# Side-chain edits in a minibinder against a bacterial ECF sigma factor

The target was a bacterial RNA polymerase sigma-70 factor of the ECF subfamily.

Target sequence: MNLTSDDILLIELRKGNNGAYDQLFLKYYNALCLHAYFLLKNEEEARELVQLFFVDLWEKKKFFLLEGSVKNYFYQSIKNRCMNHMRDEARKRRKQLEWEQHFSEYEDDLETSPSEDLFLLIDKAVEQLPIQRREALRLVYLQNKKYQEAAKIMGISVNSLKTHLKLGLKNLREGLNITKEA

Starting binder sequence: MDDDFNFKLKLIYGVWYMIVKMRKQGKSKEKMREAVREVVEMAKEMKDLNEDFQEDLEEEAEDFIN

A model of the two together, with the target as the first chain:
């Protein structure tokens, strides 16, 4: 059976197929660690938090409670766990008044962290790019083609491909309202 | 739509976001460069990164820092 769909993996997991659990772990572990790292700024804490999430998922059978997208559930769960962790750390530092002020600024920024809504926003922003920039980004960043292969598919030189990628990233950054000035 | 893509784009976005937040916190450019190096090394442990992509990511981050 081809288990290329999260829905299929979830069905098999609910039937008690431990292989499906392993596949969900392998599929999502690195991406969730990256997500947690950008929230926590600590690799060891990020890995531990994600590992504990998967332990809880399995031990408490939370996959029976899962509704909707597996991807959305995983990313929201990690986001919530990271936010709780940071709030607990900020409370431990409450005796330092300067940290309370910094925590308030940091809290405002947590809503812009990578999430499922970000994936949709990035997809929309990529679709708004001029056609050659969009195609270059899709071949190289989405389909993981090597630069020479992508250039061959597009019928352009590698240097032209690199130009489309650089301009595409600039357009993407601008479309996402990410500026050098805060 | 495509569930299994996004590692590269999420990484690039995360690096931009990190630089913006470090700038707001008054961190030096050298601290930002150090953070980018740490992110790149972590990403390489998670996934086999294409050398061309790694180079482009590092160039984009340096441009955004400056």
């Amino acid at each position: 059976m081809n288990l290329t769909s999260d829905d299929i993996l979830l069905i098999e997991l609910r039937k008690g197929n431990n292989g499906a659990y392993d596949q969900l772990f392998l599929k999502y572990y690195n991406a969730l660690c990256l997500h947690a790292y950008f929230l926590l700024k600590n690799e060891e804490e990020a890995r531990e938090l994600v590992q504990l999430f998967f332990v809880d998922l399995w031990e408490k059978k939370k996959f029976f409670l899962l509704e909707g997208s597996v991807k959305n559930y995983f990313y929201q769960s990690i986001k919530n766990r990271c936010m709780n962790h940071m709030r607990d750390e900020a409370r431990k530092r409450r005796k330092q008044l300067e940290w309370e002020q910094h925590f308030s600024e940091y809290e405002d920024d947590l809503e812009t962290s990578p999430s499922e809504d970000l994936f949709l926003l990035i997809d929309k922003a990529v679709e708004q790019l001029p056609i050659q920039r969009r195609e270059a980004l899709r071949l190289v960043y989405l389909q993981n083609k090597k630069y020479q292969e992508a250039a061959k598919i597009m019928g352009i030189s590698v240097n032209s491909l690199k130009t489309h990628l650089k301009l595409g990233l600039k357009n993407l950054r601008e479309g996402l309202n990410i500026t050098k000035e805060a | 739509m495509d569930d299994d893509f996004n590692f590269k784009l999420k990484l690039i976005y995360g690096v931009w976001y990190m630089i913006v937040k470090m700038r707001k916190q008054g961190k030096s450019k050298e601290k930002m460069r150090e953070a980018v190096r740490e992110v790149v090394e972590m990403a390489k442990e998670m996934k086999d990164l294409n050398e061309d992509f790694q180079e482009d990511l590092e160039e984009e981050a340096e441009d955004f820092i400056n």

All structures and effects on binding were computed, not measured, and reflect how a structure prediction model judged each interface.

## Trial 1: Binder positions 2 and 50

Glutamate was put in place of Asp2 and tryptophan in place of Asn50, both in loops. Asp2 had no consistent partner, and Asn50 only grazed target Lys146. The pair was predicted to be damaging, and the starting design remained the working design. The variant could not be placed reliably on the target, which the sparse original contacts did not explain.

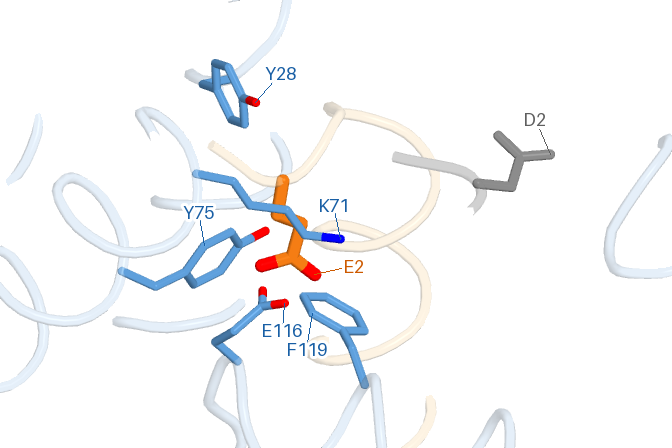
Glutamate in place of Asp2, overlaid on the earlier pose near target Tyr75, Glu116 and Phe119, with the old side chain gray, the new one orange and target residues blue. Only one of the repeated predictions is pictured each time, with dashes for its possible hydrogen bonds; the text goes by what most predictions agree on, which may be fewer bonds.

## Trial 2: Binder positions 11, 13 and 39

This trial placed glutamine at Leu11 and phenylalanine at Tyr13 in helix 1, and leucine at Val39 in helix 2. Leu11 had rested against target Leu34 and Phe38, Tyr13 against Leu118, Leu176 and Ile178, and Val39 against Tyr37 and Phe38. The prediction was that these edits were damaging. No dependable binding geometry emerged. A polar amide may have suited the greasy patch around Leu11 poorly, although that edit was not tested alone.

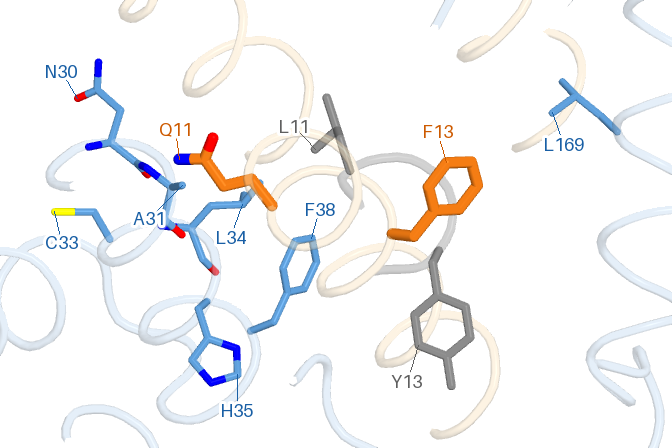
Glutamine in place of Leu11 and phenylalanine in place of Tyr13, overlaid on the earlier pose with target Leu34, Phe38 and Leu169.

## Trial 3: Binder positions 15, 45 and 64

Each helix received one edit: phenylalanine in place of Val15, tyrosine in place of Glu45 and tryptophan in place of Phe64. Val15 had brushed target Phe38, Glu45 had formed a salt bridge with Arg47 near the like-charged Glu43, and Phe64 had lain along Arg173 and Ile178 to Lys180. Together they were predicted to be damaging. The binder's placement became uncertain, possibly because three bulkier side chains were hard to accommodate.

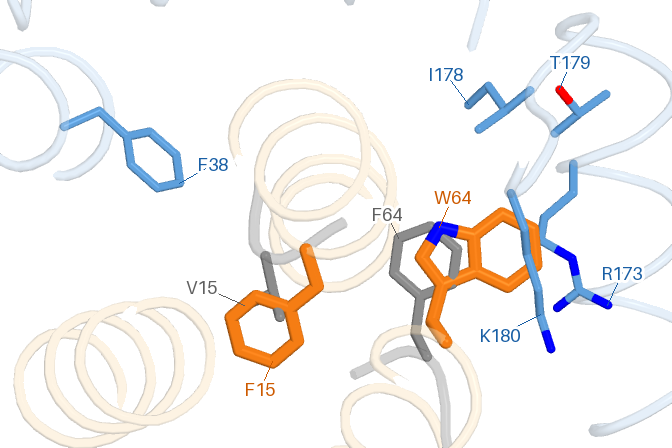
Phenylalanine in place of Val15 and tryptophan in place of Phe64, with target Phe38, Arg173 and Ile178 to Lys180.

## Trial 4: Binder position 10

Glutamine was put in place of Lys10, a helix 1 residue that had leaned on target Phe119. This edit was predicted to be strongly advantageous and gave a new working design. Gln10 hydrogen-bonded to target Tyr75 and the backbone of Ala31, and also lay against Leu34 and Tyr75. A neutral amide, able to donate and accept hydrogen bonds, probably suited this largely nonpolar site better than a positive charge. The gain came despite loss of the salt bridge between binder Glu45 and target Arg47.

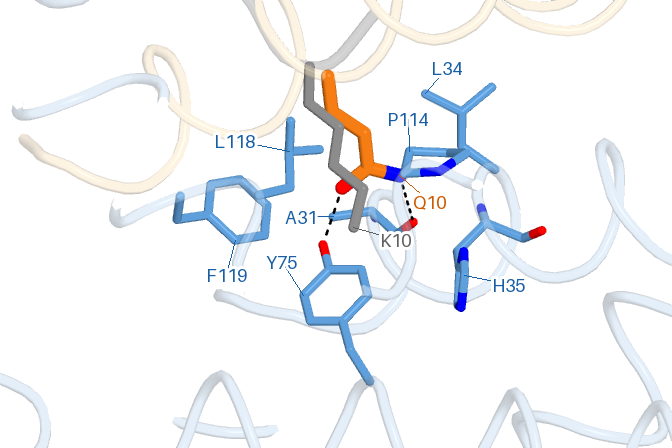
Glutamine in place of Lys10, with target Ala31, Leu34, Tyr75 and Phe119.

## Trial 5: Binder position 47

Arginine was tried in place of Lys47, a loop residue in marginal contact with target Asn30. Though conservative, the edit was predicted to be damaging. The arginine touched Asn30 just as lightly, while binder Glu45 regained its salt bridge and binder Trp16 met target Leu169. These contacts did not account for the decline.

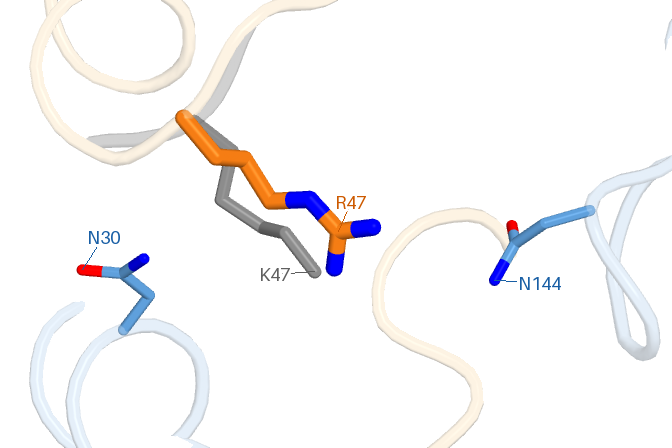
Arginine in place of Lys47, with target Asn30 and Asn144.

## Trial 6: Binder positions 6 and 50

Phenylalanine went in place of Asn6 in helix 1, and serine in place of Asn50 in a loop. Asn6 had contacted target Phe119, and Asn50 had skimmed Lys146. The combination was predicted to be advantageous, and both edits entered the working design. Phe6 nestled among target Tyr75, Leu118, Phe119 and Ile122, whereas Ser50 had no lasting partner. The binder shifted, bringing its Met1, Asp2 and Phe5 against target Phe119, Leu142 and Tyr141, respectively. Burial of the new ring was a plausible reason, but the two edits were not separated.

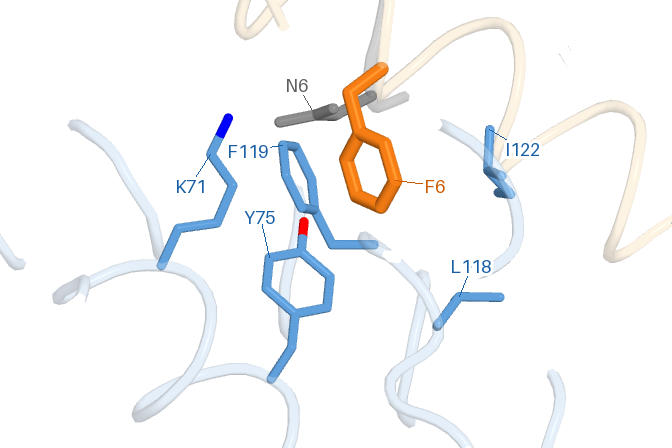
Phenylalanine in place of Asn6, with target Tyr75, Leu118, Phe119 and Ile122.

## Trial 7: Binder positions 39 and 42

Helix 2 received isoleucine in place of Val39 and alanine in place of Met42. Both old residues had touched target Tyr37, with Val39 also reaching Phe38 and Met42 reaching Glu43. The edits were predicted to be tolerated, with no real change, and were not kept. Ile39 retained only Phe38 and Ala42 only Tyr37, suggesting some latitude in side-chain size here.

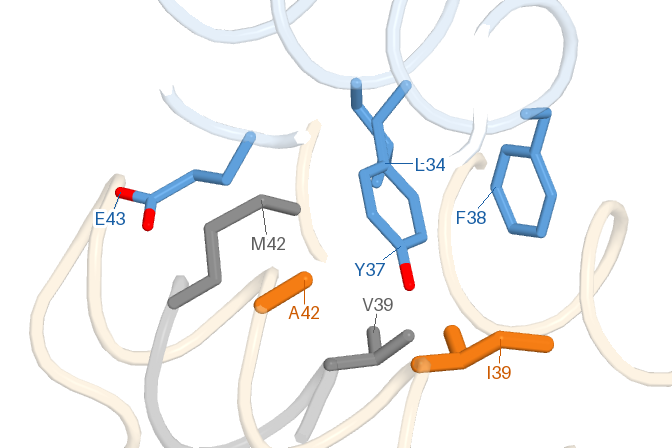
Isoleucine in place of Val39 and alanine in place of Met42, with target Tyr37, Phe38 and Glu43.

## Trial 8: Binder positions 16, 24 and 64

The edits were valine in place of Trp16 and tyrosine in place of Lys24 in helix 1, and tryptophan in place of Phe64 in helix 3. Trp16 had spanned target Leu169, Leu172, Arg173 and Ile178. Lys24 had no regular partner, and Phe64 had covered Arg173 and Ile178 to Lys180. This set was predicted to be severely damaging. Neither Val16 nor Tyr24 engaged the target consistently, while Trp64 kept the old partners. Loss of the broad indole surface at position 16 was the likeliest cause, though it was not isolated.

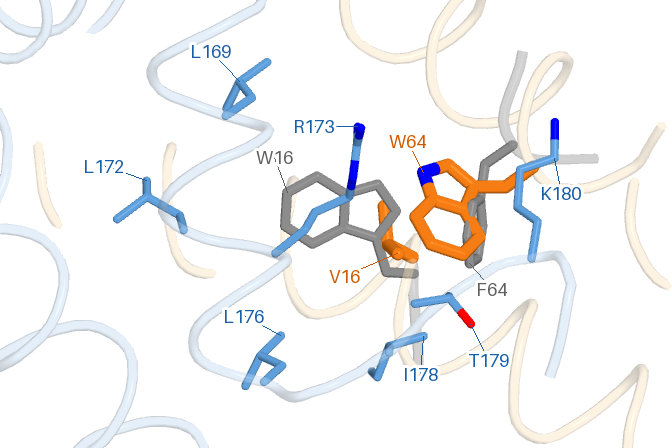
Valine in place of Trp16 and tryptophan in place of Phe64, with target Leu169, Leu172, Arg173 and Ile178.

## Trial 9: Binder positions 6, 10 and 60

Arginine was put in place of both Phe6 and Gln10, and isoleucine in place of Glu60 in helix 3. Phe6 had occupied the hydrophobic cluster around target Phe119, Gln10 had bonded to Ala31 and Tyr75, and Glu60 had touched Leu169 and paired with Arg173. Prediction marked the trio as damaging. In a shifted pose, Arg6 formed a salt bridge with target Asp123, and Arg10 with Glu100 and Glu107, while Ile60 kept only Leu169. The new charge pairs apparently did not make up for the lost ring, hydrogen bonds and original salt bridge.

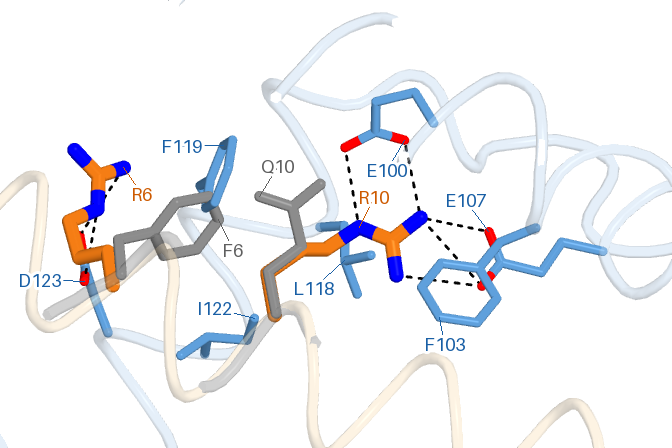
Arginine in place of Phe6 and Gln10, with the old binder overlaid on the new pose near target Glu100, Glu107, Phe119 and Asp123.

## Trial 10: Binder positions 5, 9 and 13

Helix 1 received proline in place of Phe5, glycine in place of Leu9 and phenylalanine in place of Tyr13. Phe5 had contacted target Tyr141 and Leu142, Leu9 had met Ile122, and Tyr13 had touched Leu118, Leu176 and Ile178. The result was predicted to be highly damaging. No trustworthy complex was obtained. Proline and glycine both remove hydrophobic surface here and tend to destabilize helices, so packing and fold may have suffered together.

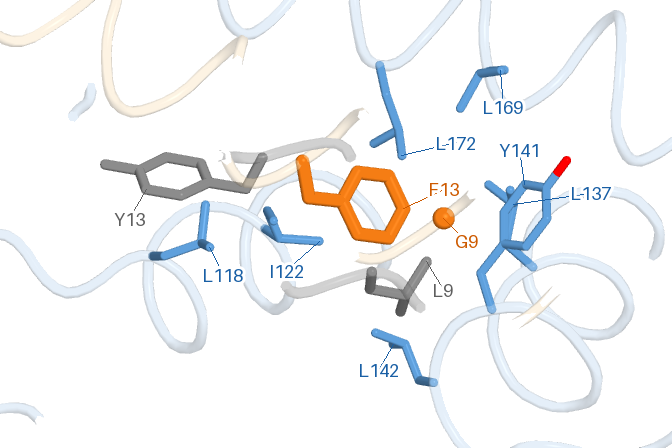
Glycine in place of Leu9 and phenylalanine in place of Tyr13, with target Leu118, Ile122 and Tyr141.

## Trial 11: Binder positions 5, 46 and 64

Histidine went in place of Phe5, tyrosine in place of Met46 and leucine in place of Phe64. Phe5 had rested on target Tyr141 and Leu142, and Phe64 on Arg173 and Ile178 to Lys180. Met46, in helix 2, had fitted against Asn30, Cys33 and Leu34, with a backbone hydrogen bond to Asn30. These edits were predicted to be strongly damaging. The binder moved, His5 made only glancing contacts, Tyr46 disengaged and Leu64 lost Ile178. Poorer hydrophobic fit at three separate sites probably added up.

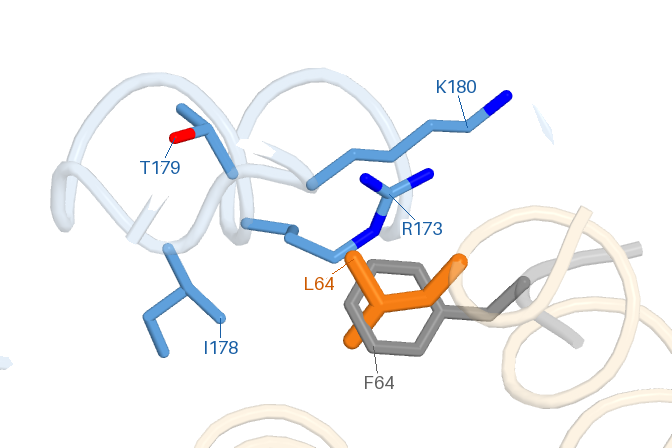
Leucine in place of Phe64, with target Arg173, Ile178, Thr179 and Lys180.

## Trial 12: Binder positions 7 and 11

Tyrosine was put in place of Phe7 and alanine in place of Leu11. These helix 1 residues had shared target Leu34, with Phe7 also touching Asn30 and Ala31, and Leu11 touching Phe38. A damaging effect was predicted. The pose changed, leaving Tyr7 against target Lys95, Gln96 and Trp99, and Ala11 against Trp99. Binder Gln10 lost its bond to Ala31. The original residues probably helped hold the Leu34 patch against the binder.

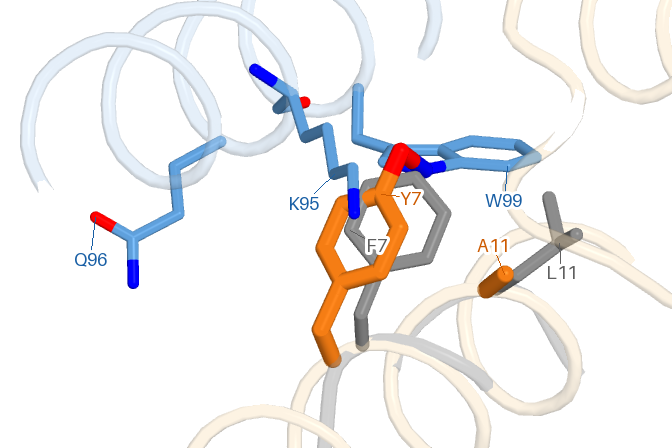
Tyrosine in place of Phe7 and alanine in place of Leu11, with the old binder overlaid on the new pose near target Lys95, Gln96 and Trp99.

## Trial 13: Binder position 6

Tyrosine was tried in place of Phe6, which had sat among target Tyr75, Leu118, Phe119 and Ile122. Adding this one hydroxyl was predicted to be damaging. Tyr6 kept Phe119 and Ile122 but lost the other partners, suggesting that the site preferred an entirely nonpolar ring.

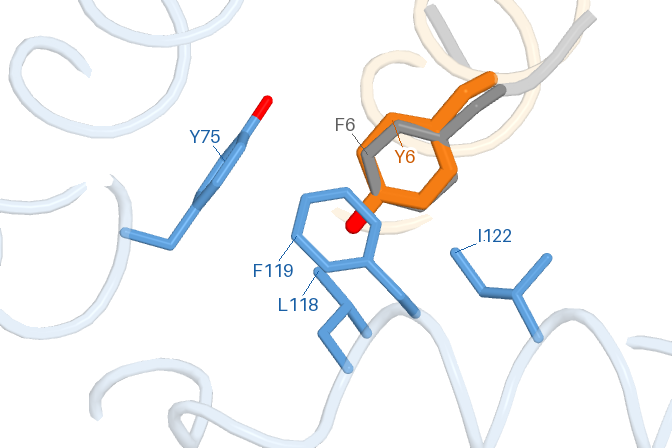
Tyrosine in place of Phe6, with target Tyr75, Leu118, Phe119 and Ile122.

## Trial 14: Binder positions 6 and 52

Isoleucine went in place of Phe6, in the same cluster, and phenylalanine in place of Asp52, which had touched target Tyr147 from helix 3. The pair was predicted to be very damaging. The binder shifted and Ile6 had no stable contact, while Phe52 still met Tyr147. A shorter, branched side chain may have lacked the ring's reach, although Phe52 could also have contributed.

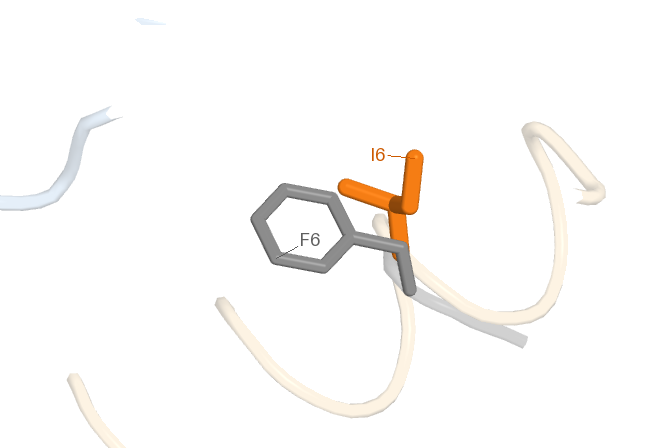
Isoleucine in place of Phe6, with the old binder overlaid on the new pose and no target residue near enough to draw.

## Trial 15: Binder positions 7 and 42

Isoleucine was put in place of both Phe7 and Met42. Phe7 had lain against target Asn30, Ala31 and Leu34, and Met42 against Tyr37 and Glu43. This variant's edits were predicted to be severely damaging. In the altered pose, Ile7 met target Tyr37 and Ile42 met Glu98. Because alanine at position 42 had been tolerated in trial 7, loss of Phe7 seemed the likelier cause, though isoleucine's branching might have mattered at either site.

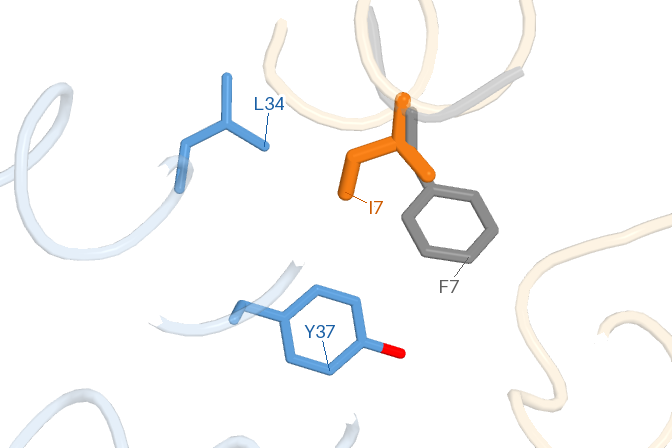
Isoleucine in place of Phe7, with the old binder overlaid on the new pose near target Leu34 and Tyr37.

## Trial 16: Binder position 13

Leucine was tried in place of Tyr13, which had bridged target Leu118, Leu176 and Ile178. The edit was predicted to be damaging. Leu13 only brushed Ile122, Leu176 and Ile178, and was probably too short to span the site. Both phenylalanine variants had also fared poorly, but their accompanying edits left the role of the hydroxyl unresolved.

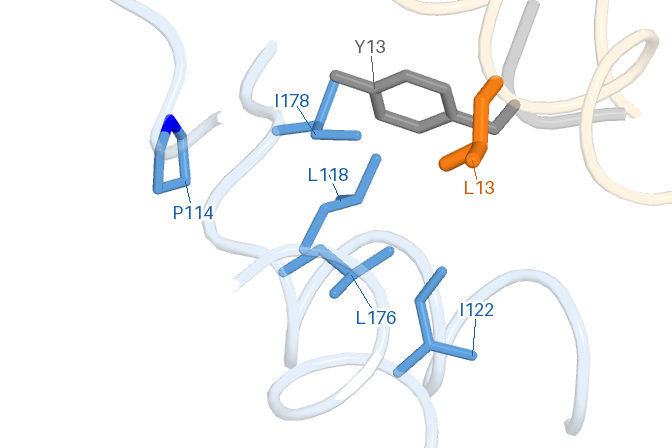
Leucine in place of Tyr13, with target Leu118, Ile122, Leu176 and Ile178.

## Trial 17: Binder positions 39, 45 and 52

The edits were alanine in place of Val39, glycine in place of Glu45 and asparagine in place of Asp52. Val39 had touched target Tyr37 and Phe38, Glu45 had sat near the like-charged Glu43, and Asp52 had contacted Tyr147. Jointly they were predicted to be advantageous, and all three entered the working design. Ala39 kept Phe38, Asn52 kept Tyr147, Gly45 had no persistent partner, and binder Ile12 regained target Leu169. Relief of charge repulsion may have helped, but no edit was isolated, and tyrosine had also removed that charge in the unsuccessful trial 3.

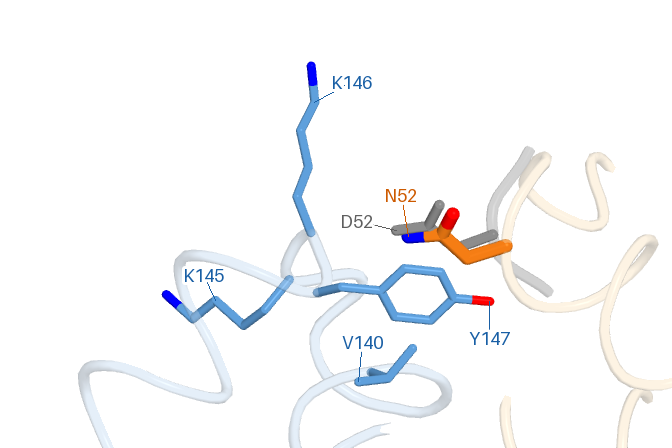
Asparagine in place of Asp52, with target Val140, Lys145, Lys146 and Tyr147.

## The best design and what the predictions favored

The design from trial 17 was the best overall, with a confidently modelled interface and predicted binding far better than at the start. It carried Phe6, Gln10, Ala39, Gly45, Ser50 and Asn52.

Final binder sequence: MDDDFFFKLQLIYGVWYMIVKMRKQGKSKEKMREAVREAVEMAKGMKDLSENFQEDLEEEAEDFIN

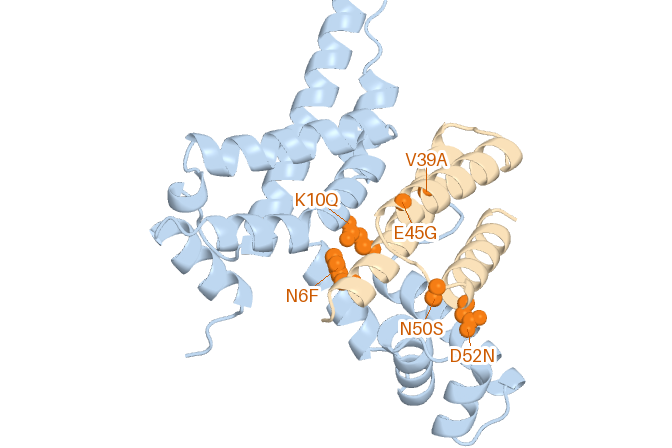
The final complex, with the target pale blue, the binder pale orange and side chains differing from the start as orange spheres.

The predictions favored a mostly hydrophobic helix 1 with one well-placed amide. The clearest evidence came from single edits: glutamine at binder position 10 to bond with target Ala31 and Tyr75, phenylalanine at 6 for the cluster around Phe119, and tyrosine at 13 to span Leu118, Leu176 and Ile178.

Combined edits gave less direct support to binder Phe7, Leu11 and Met46 around target Leu34, binder Trp16 against target Leu169 and Leu172, and binder Phe5 against target Tyr141. In helix 3, binder Glu60 and Phe64 engaged target Arg173. Positions 39 and 42 accepted small side chains.

The predictions argued against shrinking the large hydrophobic residues of helix 1, adding a hydroxyl at position 6, placing positive charge at 10, putting proline and glycine into helix 1, and trading close nonpolar packing for new salt bridges.